# Side-chain swaps in a minibinder against ribulose phosphate epimerase

The target is a bacterial ribulose phosphate epimerase.

Target sequence: MERKISVSLMCADLLNLESEIKLLEKSGVDYLHMDITDGHLVPNLTFGPDFVTAMHRVSNTPTDTHLMVKDPALILSKLKIRKGDILSVHVELDCNFAAMSKTVRDAGGKFGLAINPETPIEALEPWLAITDVVILMLVRPGFAGGKLIDGILDKVPQTRAYLDARGHANTLISVDGSVSTERARLMAGMGANIFVGGTTAVYRPGQPLEQSMREFRAAISE

Starting binder sequence: DIENLSLEELLKLSDDEIIRYYFRKADQAWRSGDKKRYFKMVEAEWEFERDGDTSLYAKLLEEDN

Backbone model:
Amino acid sequence: MERKISVSLMCADLLNLESEIKLLEKSGVDYLHMDITDGHLVPNLTFGPDFVTAMHRVSNTPTDTHLMVKDPALILSKLKIRKGDILSVHVELDCNFAAMSKTVRDAGGKFGLAINPETPIEALEPWLAITDVVILMLVRPGFAGGKLIDGILDKVPQTRAYLDARGHANTLISVDGSVSTERARLMAGMGANIFVGGTTAVYRPGQPLEQSMREFRAAISE
Amino acid sequence: DIENLSLEELLKLSDDEIIRYYFRKADQAWRSGDKKRYFKMVEAEWEFERDGDTSLYAKLLEEDN
């Protein structure tokens, strides 16, 4: 049962990212999570592809790059995908997911489809063969501290059952948005595989990051 | 399928009920294949969650006439 921690760098001290990355590596992080937004698909601007390139110079830790952009093929064309990296785009877009999946897989990476809270899991149906990771957004993308919809965590076991019933038991489920240590514990028991940690689990006020990472790891490992 | 609420009916709901209404309308639009309406409902939902503003929903109702 694969259970991995992906830590959002958008929540880190942006003026000290290299030292933050080194501390996360010392703490055993599995993925460095990169949100790329364009101000159009979501109303925010975050990292661009040059930050991913810069991270490659200081870290061999795989990146988990989440594209919240209207033209993901353009941004993918500016990225180097390394073996083990994840690149995800939103299922709600009208674009050539098969071509993007082929590009990512040919480089040894994993292709992901992210699903807004309001989008039913059946949106995945045409893309199951080309999808290595399903990202369940638990809050609206691009919002820090968004409110969970009652019952949204039920989407985790529903997605696991949906994938298993269609012969895709090896497809990973990632959960993103206000993932606290306790919610991660619950969702790990429900079939989630990758846990995107931010301010509610990893960057906790008054607590060393290494301690928060140990608690987060212990919660998903039970 | 849920019926469209008038703006007057919407404003009688609690904040949580309004968010759930928008969520259900977005899901309904997606399932009917209306991606344009899906995104309009999602934008109305986040406008309300952020600001408490219902202007995008009022505009959508006007366009439905």

All structures and binding outcomes here are computed predictions, with no measurements behind them.

## Round 1: Y38S

With Y38S, the binder scores far below the starting design, which remains the baseline. Tyr38, on binder helix 3, lies against target Glu92 and Glu118 and hydrogen-bonds to target Asn116 and Thr119. The serine variant cannot be placed reliably on the target. Serine keeps a hydroxyl but probably lacks the reach and packing surface of the ring.

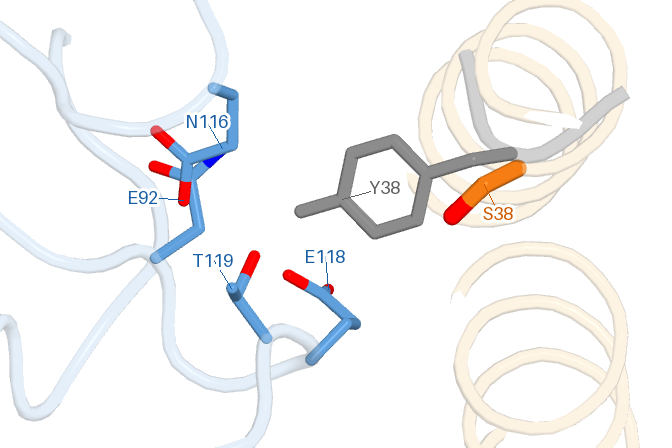
Y38S laid onto the earlier pose, with the old side chain gray, the new one orange, and target Glu92, Asn116, Glu118 and Thr119 blue. Throughout, dashed lines are the polar contacts of just the one model drawn; the text goes by what most predictions agree on, which may be fewer bonds.

## Round 2: F23M

F23M scores about level with the baseline and is not adopted. On binder helix 2, Met23 covers target Pro117, Glu118 and Ile149 just as Phe23 does. Binder Glu45 also gains packing against target Glu118, and binder Trp46 a hydrogen bond to it. A flexible hydrophobic chain seems to serve here as well as a ring.

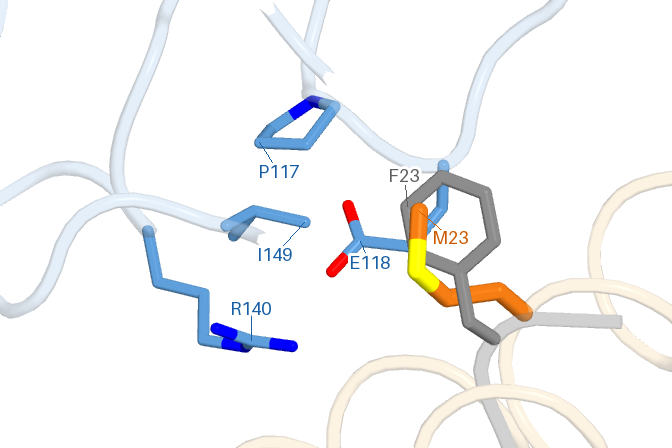
F23M beside target Pro117, Glu118, Arg140 and Ile149.

## Round 3: F23W/R31W

F23W/R31W gives a far poorer predicted binder and is dropped. In the baseline, binder Phe23 occupies the patch around target Pro117, while binder Arg31, also on helix 2, rests on target Pro120. With two tryptophans, no dependable binding mode emerges. Crowding is plausible, but neither swap can be singled out.

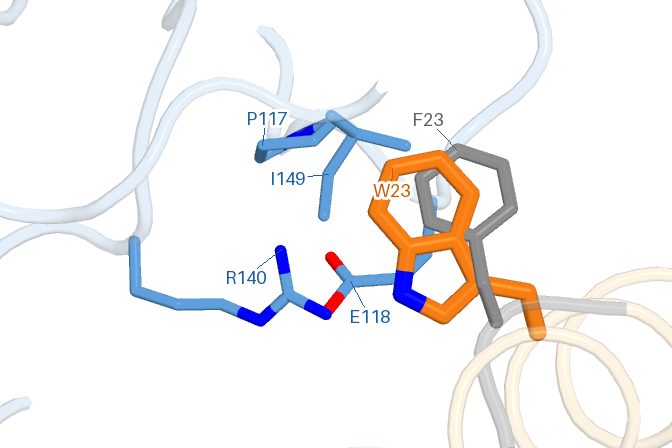
F23W with target Pro117, Glu118, Arg140 and Ile149.

## Round 4: V42Y

The modelled interface deteriorates sharply with V42Y, and the baseline stands. The binder's Val42, on helix 3, sits against target Glu118, whereas the tyrosine variant has no trustworthy placement. Lying between binder Tyr38 and Trp46, this position may have too little room for another ring.

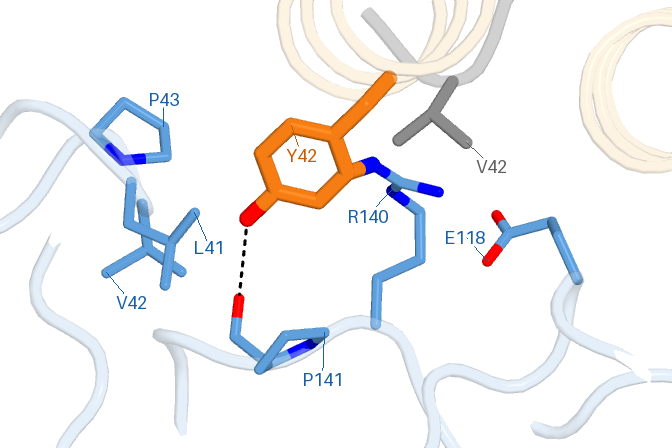
The binder's V42Y swap among target Leu41, Val42, Pro43, Glu118, Arg140 and Pro141.

## Round 5: W30T/E45H

The W30T/E45H variant is expected to be a much weaker binder and is set aside. Trp30, on binder helix 2, spans target Glu92, Thr119, Pro120 and Ala123. Glu45, on binder helix 3, lies near the like charge of target Glu118. The variant's docking is uncertain. Losing the broad indole could outweigh any relief of repulsion, although histidine may itself fit poorly.

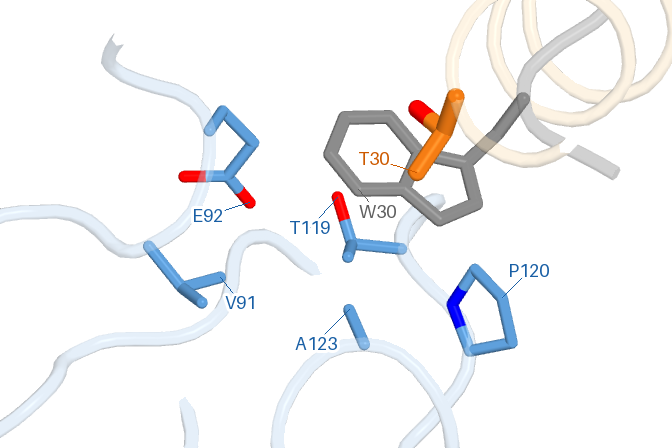
W30T facing target Val91, Glu92, Thr119, Pro120 and Ala123.

## Round 6: R50L

With R50L the modelled interface improves, and this variant becomes the baseline. Arg50, on binder helix 3, makes no lasting contact with the target, but Leu50 settles against target Arg140 and Phe143. Binder Glu45 also gains packing against target Glu118. Leucine probably suits the phenyl ring and the aliphatic stem of the target's arginine, and the swap removes a positive charge from that arginine's neighbourhood.

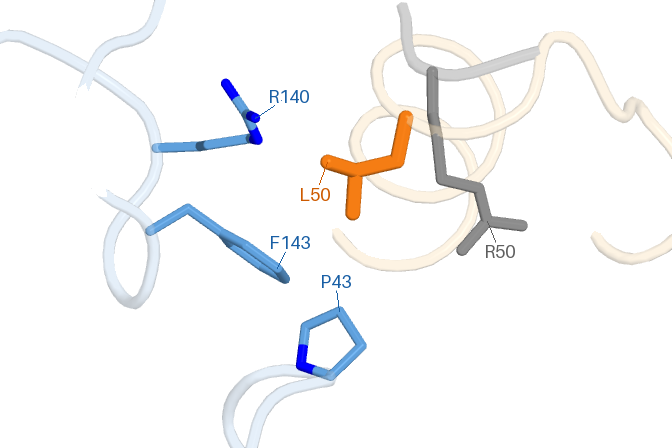
R50L near target Pro43, Arg140 and Phe143.

## Round 7: E45W

E45W scores far below the new baseline and is not kept. Binder Glu45 touches target Glu118 despite their shared charge, so a neutral replacement might seem attractive. Yet the tryptophan variant finds no convincing position on the target, perhaps because its bulk costs more than removing the charge saves.

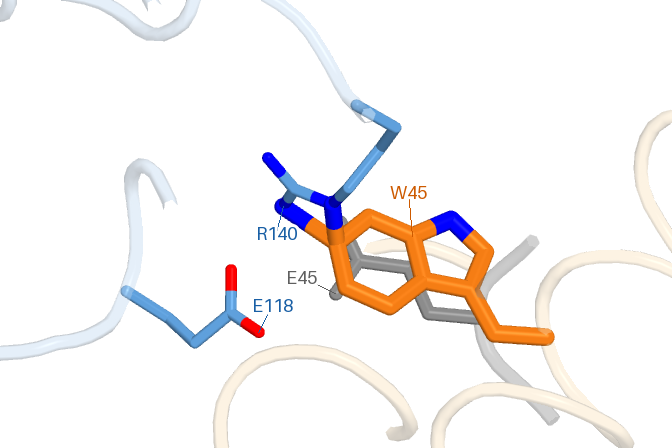
E45W beside target Glu118 and Arg140.

## Round 8: V42A/E45W

V42A/E45W is a far poorer predicted binder, leaving the baseline unchanged. Binder Trp45 now lies against target Glu118, Arg140 and Ile149, and binder Tyr38 gains a hydrogen bond to target Glu118. However, binder Ala42 only grazes target Arg140, in place of valine's packing against target Glu118, and binder Glu49 loses its salt bridge to that arginine. Shrinking a neighbour does not rescue the tryptophan, whose new contacts apparently fail to repay the losses.

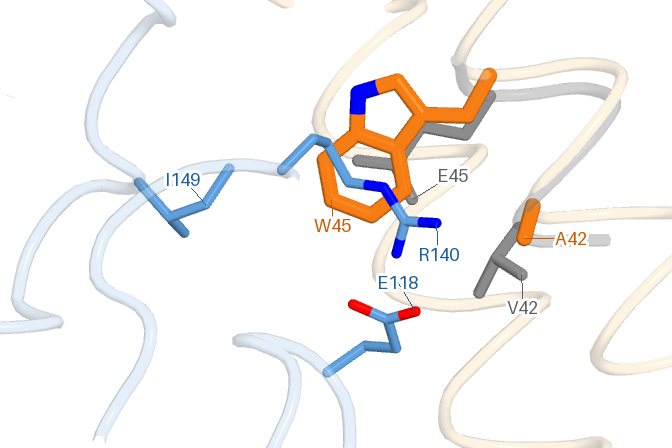
V42A/E45W with target Glu118, Arg140 and Ile149.

## Round 9: E43Y/E49M

Under E43Y/E49M the modelled interface deteriorates greatly, and both swaps are discarded. On binder helix 3, Glu43 only brushes target Lys70, while Glu49 packs against target Arg140 and forms a salt bridge with it. The variant has no reliable bound arrangement. Methionine cannot keep that charge pair, which is a likely cost, but the tyrosine's share is unknown.

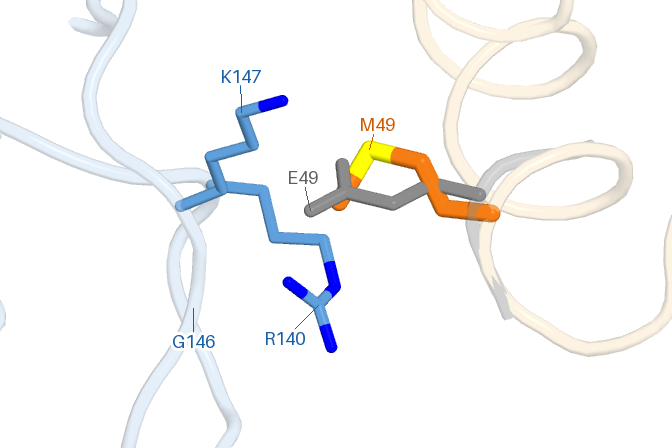
E49M laid onto the earlier pose, with target Arg140, Gly146 and Lys147.

## Round 10: E43R

E43R is expected to make a much weaker binder and is not adopted. Binder Arg43 hydrogen-bonds to the backbone of target His40 and leans on target Pro43, while binder Val42 and Glu45 lose their packing against target Glu118. The new contacts may shift helix 3 out of its seat, and a positive charge near target Lys70 may also be unfavourable.

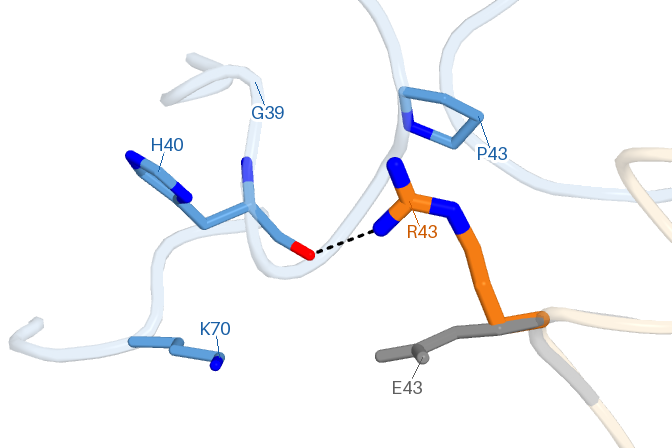
E43R among target Gly39, His40, Pro43 and Lys70.

## Round 11: V42S/L50R

V42S/L50R scores far below the baseline, which is retained. The swaps replace binder Val42, which meets target Glu118, and binder Leu50, which meets target Arg140 and Phe143. No credible complex results. Restoring arginine undoes round 6, but the starting design docks with Arg50, so the small, polar serine probably adds a penalty of its own.

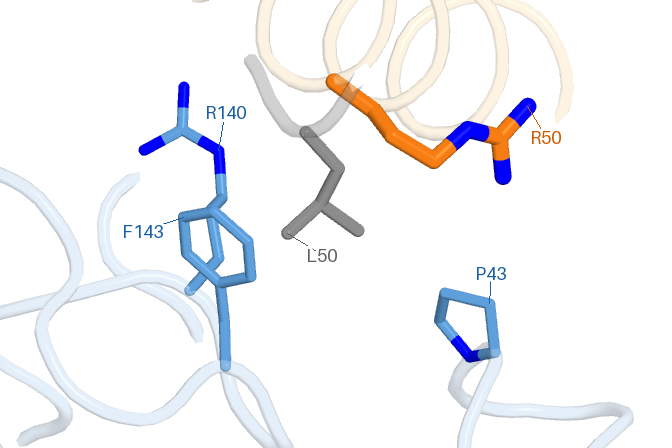
L50R near target Pro43, Arg140 and Phe143.

## Round 12: D27K/E49Q

D27K/E49Q yields a much poorer predicted binder and is dropped. Asp27, on binder helix 2, lightly touches target Glu118 and Pro120, and Lys27 only skims the former. Binder Gln49 meets target Phe143 instead of pairing with target Arg140. Binder Val42 gains contact with that arginine, but it and binder Tyr38 stop packing against target Glu118, and binder Arg31 leaves target Pro120. The missing salt bridge is again a suspect, though the two swaps are not separated.

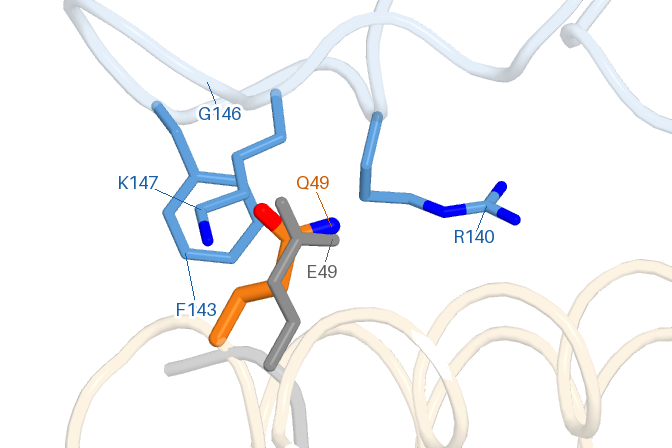
E49Q with target Arg140, Phe143, Gly146 and Lys147.

## Round 13: W46S

The modelled interface deteriorates steeply with W46S, so tryptophan stays. Trp46, on binder helix 3, contacts the target's Val42, Pro43, Asn116, Arg140 and Pro141 and hydrogen-bonds to target Glu118. Serine retains only the arginine contact, and binder Val42 and Glu45 also lose their packing against target Glu118. The indole appears to bridge several target loops and steady its neighbours.

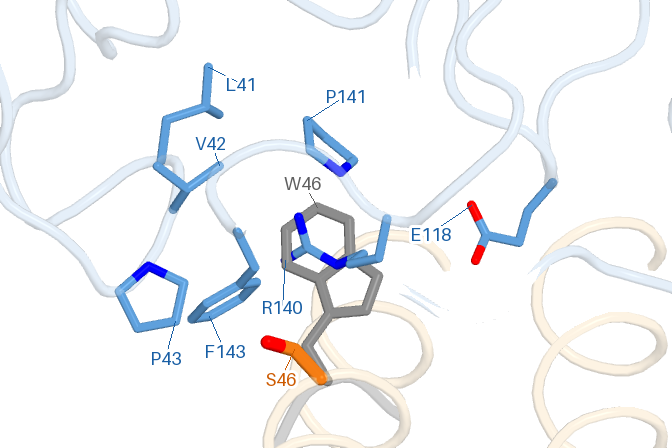
W46S among target Leu41, Val42, Pro43, Glu118, Arg140, Pro141 and Phe143.

## Round 14: D27N/F39W

D27N/F39W is expected to be a much stronger binder, and both swaps join R50L in the baseline. Where aspartate makes only glancing contact, binder Asn27 hydrogen-bonds to the backbone of target Glu118. On binder helix 3, Trp39 keeps phenylalanine's contact with target Glu92 and also reaches target Leu41. Binder Glu45 no longer packs against target Glu118.

Asparagine offers a hydrogen-bond donor without a negative charge beside an acidic loop, and the larger ring can cover more hydrophobic surface. Either or both could explain the gain.

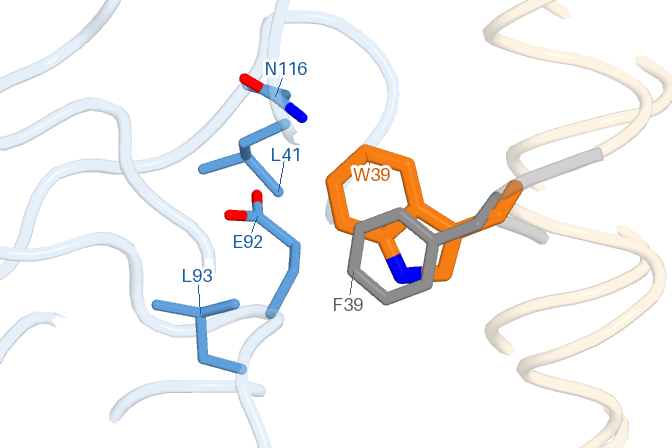
F39W beside target Leu41, Glu92, Leu93 and Asn116.

## Round 15: E45W

On this baseline, E45W scores far below its parent and is rejected. Binder Trp45 trades the like-charge approach to target Glu118 for packing against that residue and target Arg140 and Ile149. Binder Asp15 and Ile19 gain contacts with target Lys147, and binder Asn27 gains packing against target Glu118.

Meanwhile, binder Val42 loses target Glu118, and target Arg140 loses both its salt bridge to binder Glu49 and its packing with binder Leu50. As in round 8, the tryptophan seems to displace contacts worth more than those it adds.

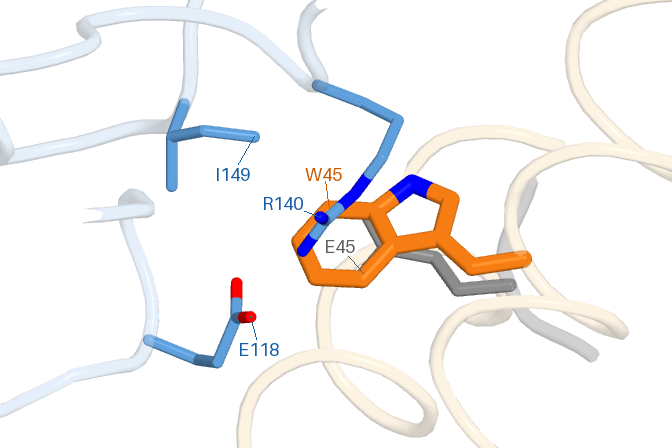
E45W with target Glu118, Arg140 and Ile149.

## D27N/F39W/R50L

The best design overall carries D27N/F39W/R50L. It is a far better predicted binder than the start, and its interface is modelled with confidence.

Final sequence: DIENLSLEELLKLSDDEIIRYYFRKANQAWRSGDKKRYWKMVEAEWEFELDGDTSLYAKLLEEDN

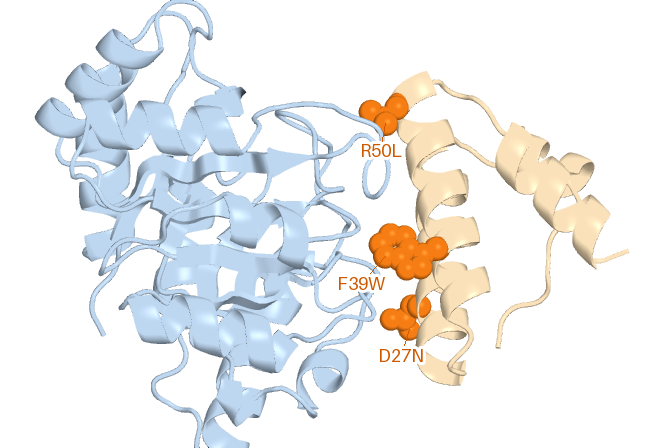
The whole final complex, with the target pale blue, the binder pale orange and the D27N/F39W/R50L side chains as orange spheres.

The predictions favor a binder that lays large hydrophobic side chains from helices 2 and 3 across a target surface made mostly of loops. Binder Tyr38 and Trp46 have the clearest support, since serine at either position is very costly. Binder Trp30 covers the patch around target Pro120, though it is never changed alone. Binder position 23 accepts phenylalanine or methionine, and position 42 does best with compact valine among the residues tried.

Around target Arg140, the favored arrangement is leucine at binder position 50 and, apparently, a salt-bridging glutamate at 49. A neutral hydrogen-bonding amide at binder position 27 and tryptophan at 39 are favored as a pair. Binder Asp16 keeps a salt bridge to target Lys147, but its importance is untested.

The predictions disfavor tyrosine at binder position 42, arginine at 43, tryptophan at 45, and tryptophans at 23 and 31 together. In these models, new contacts do not pay when they come with the loss of binder Val42's packing against target Glu118 or of the salt bridge to target Arg140.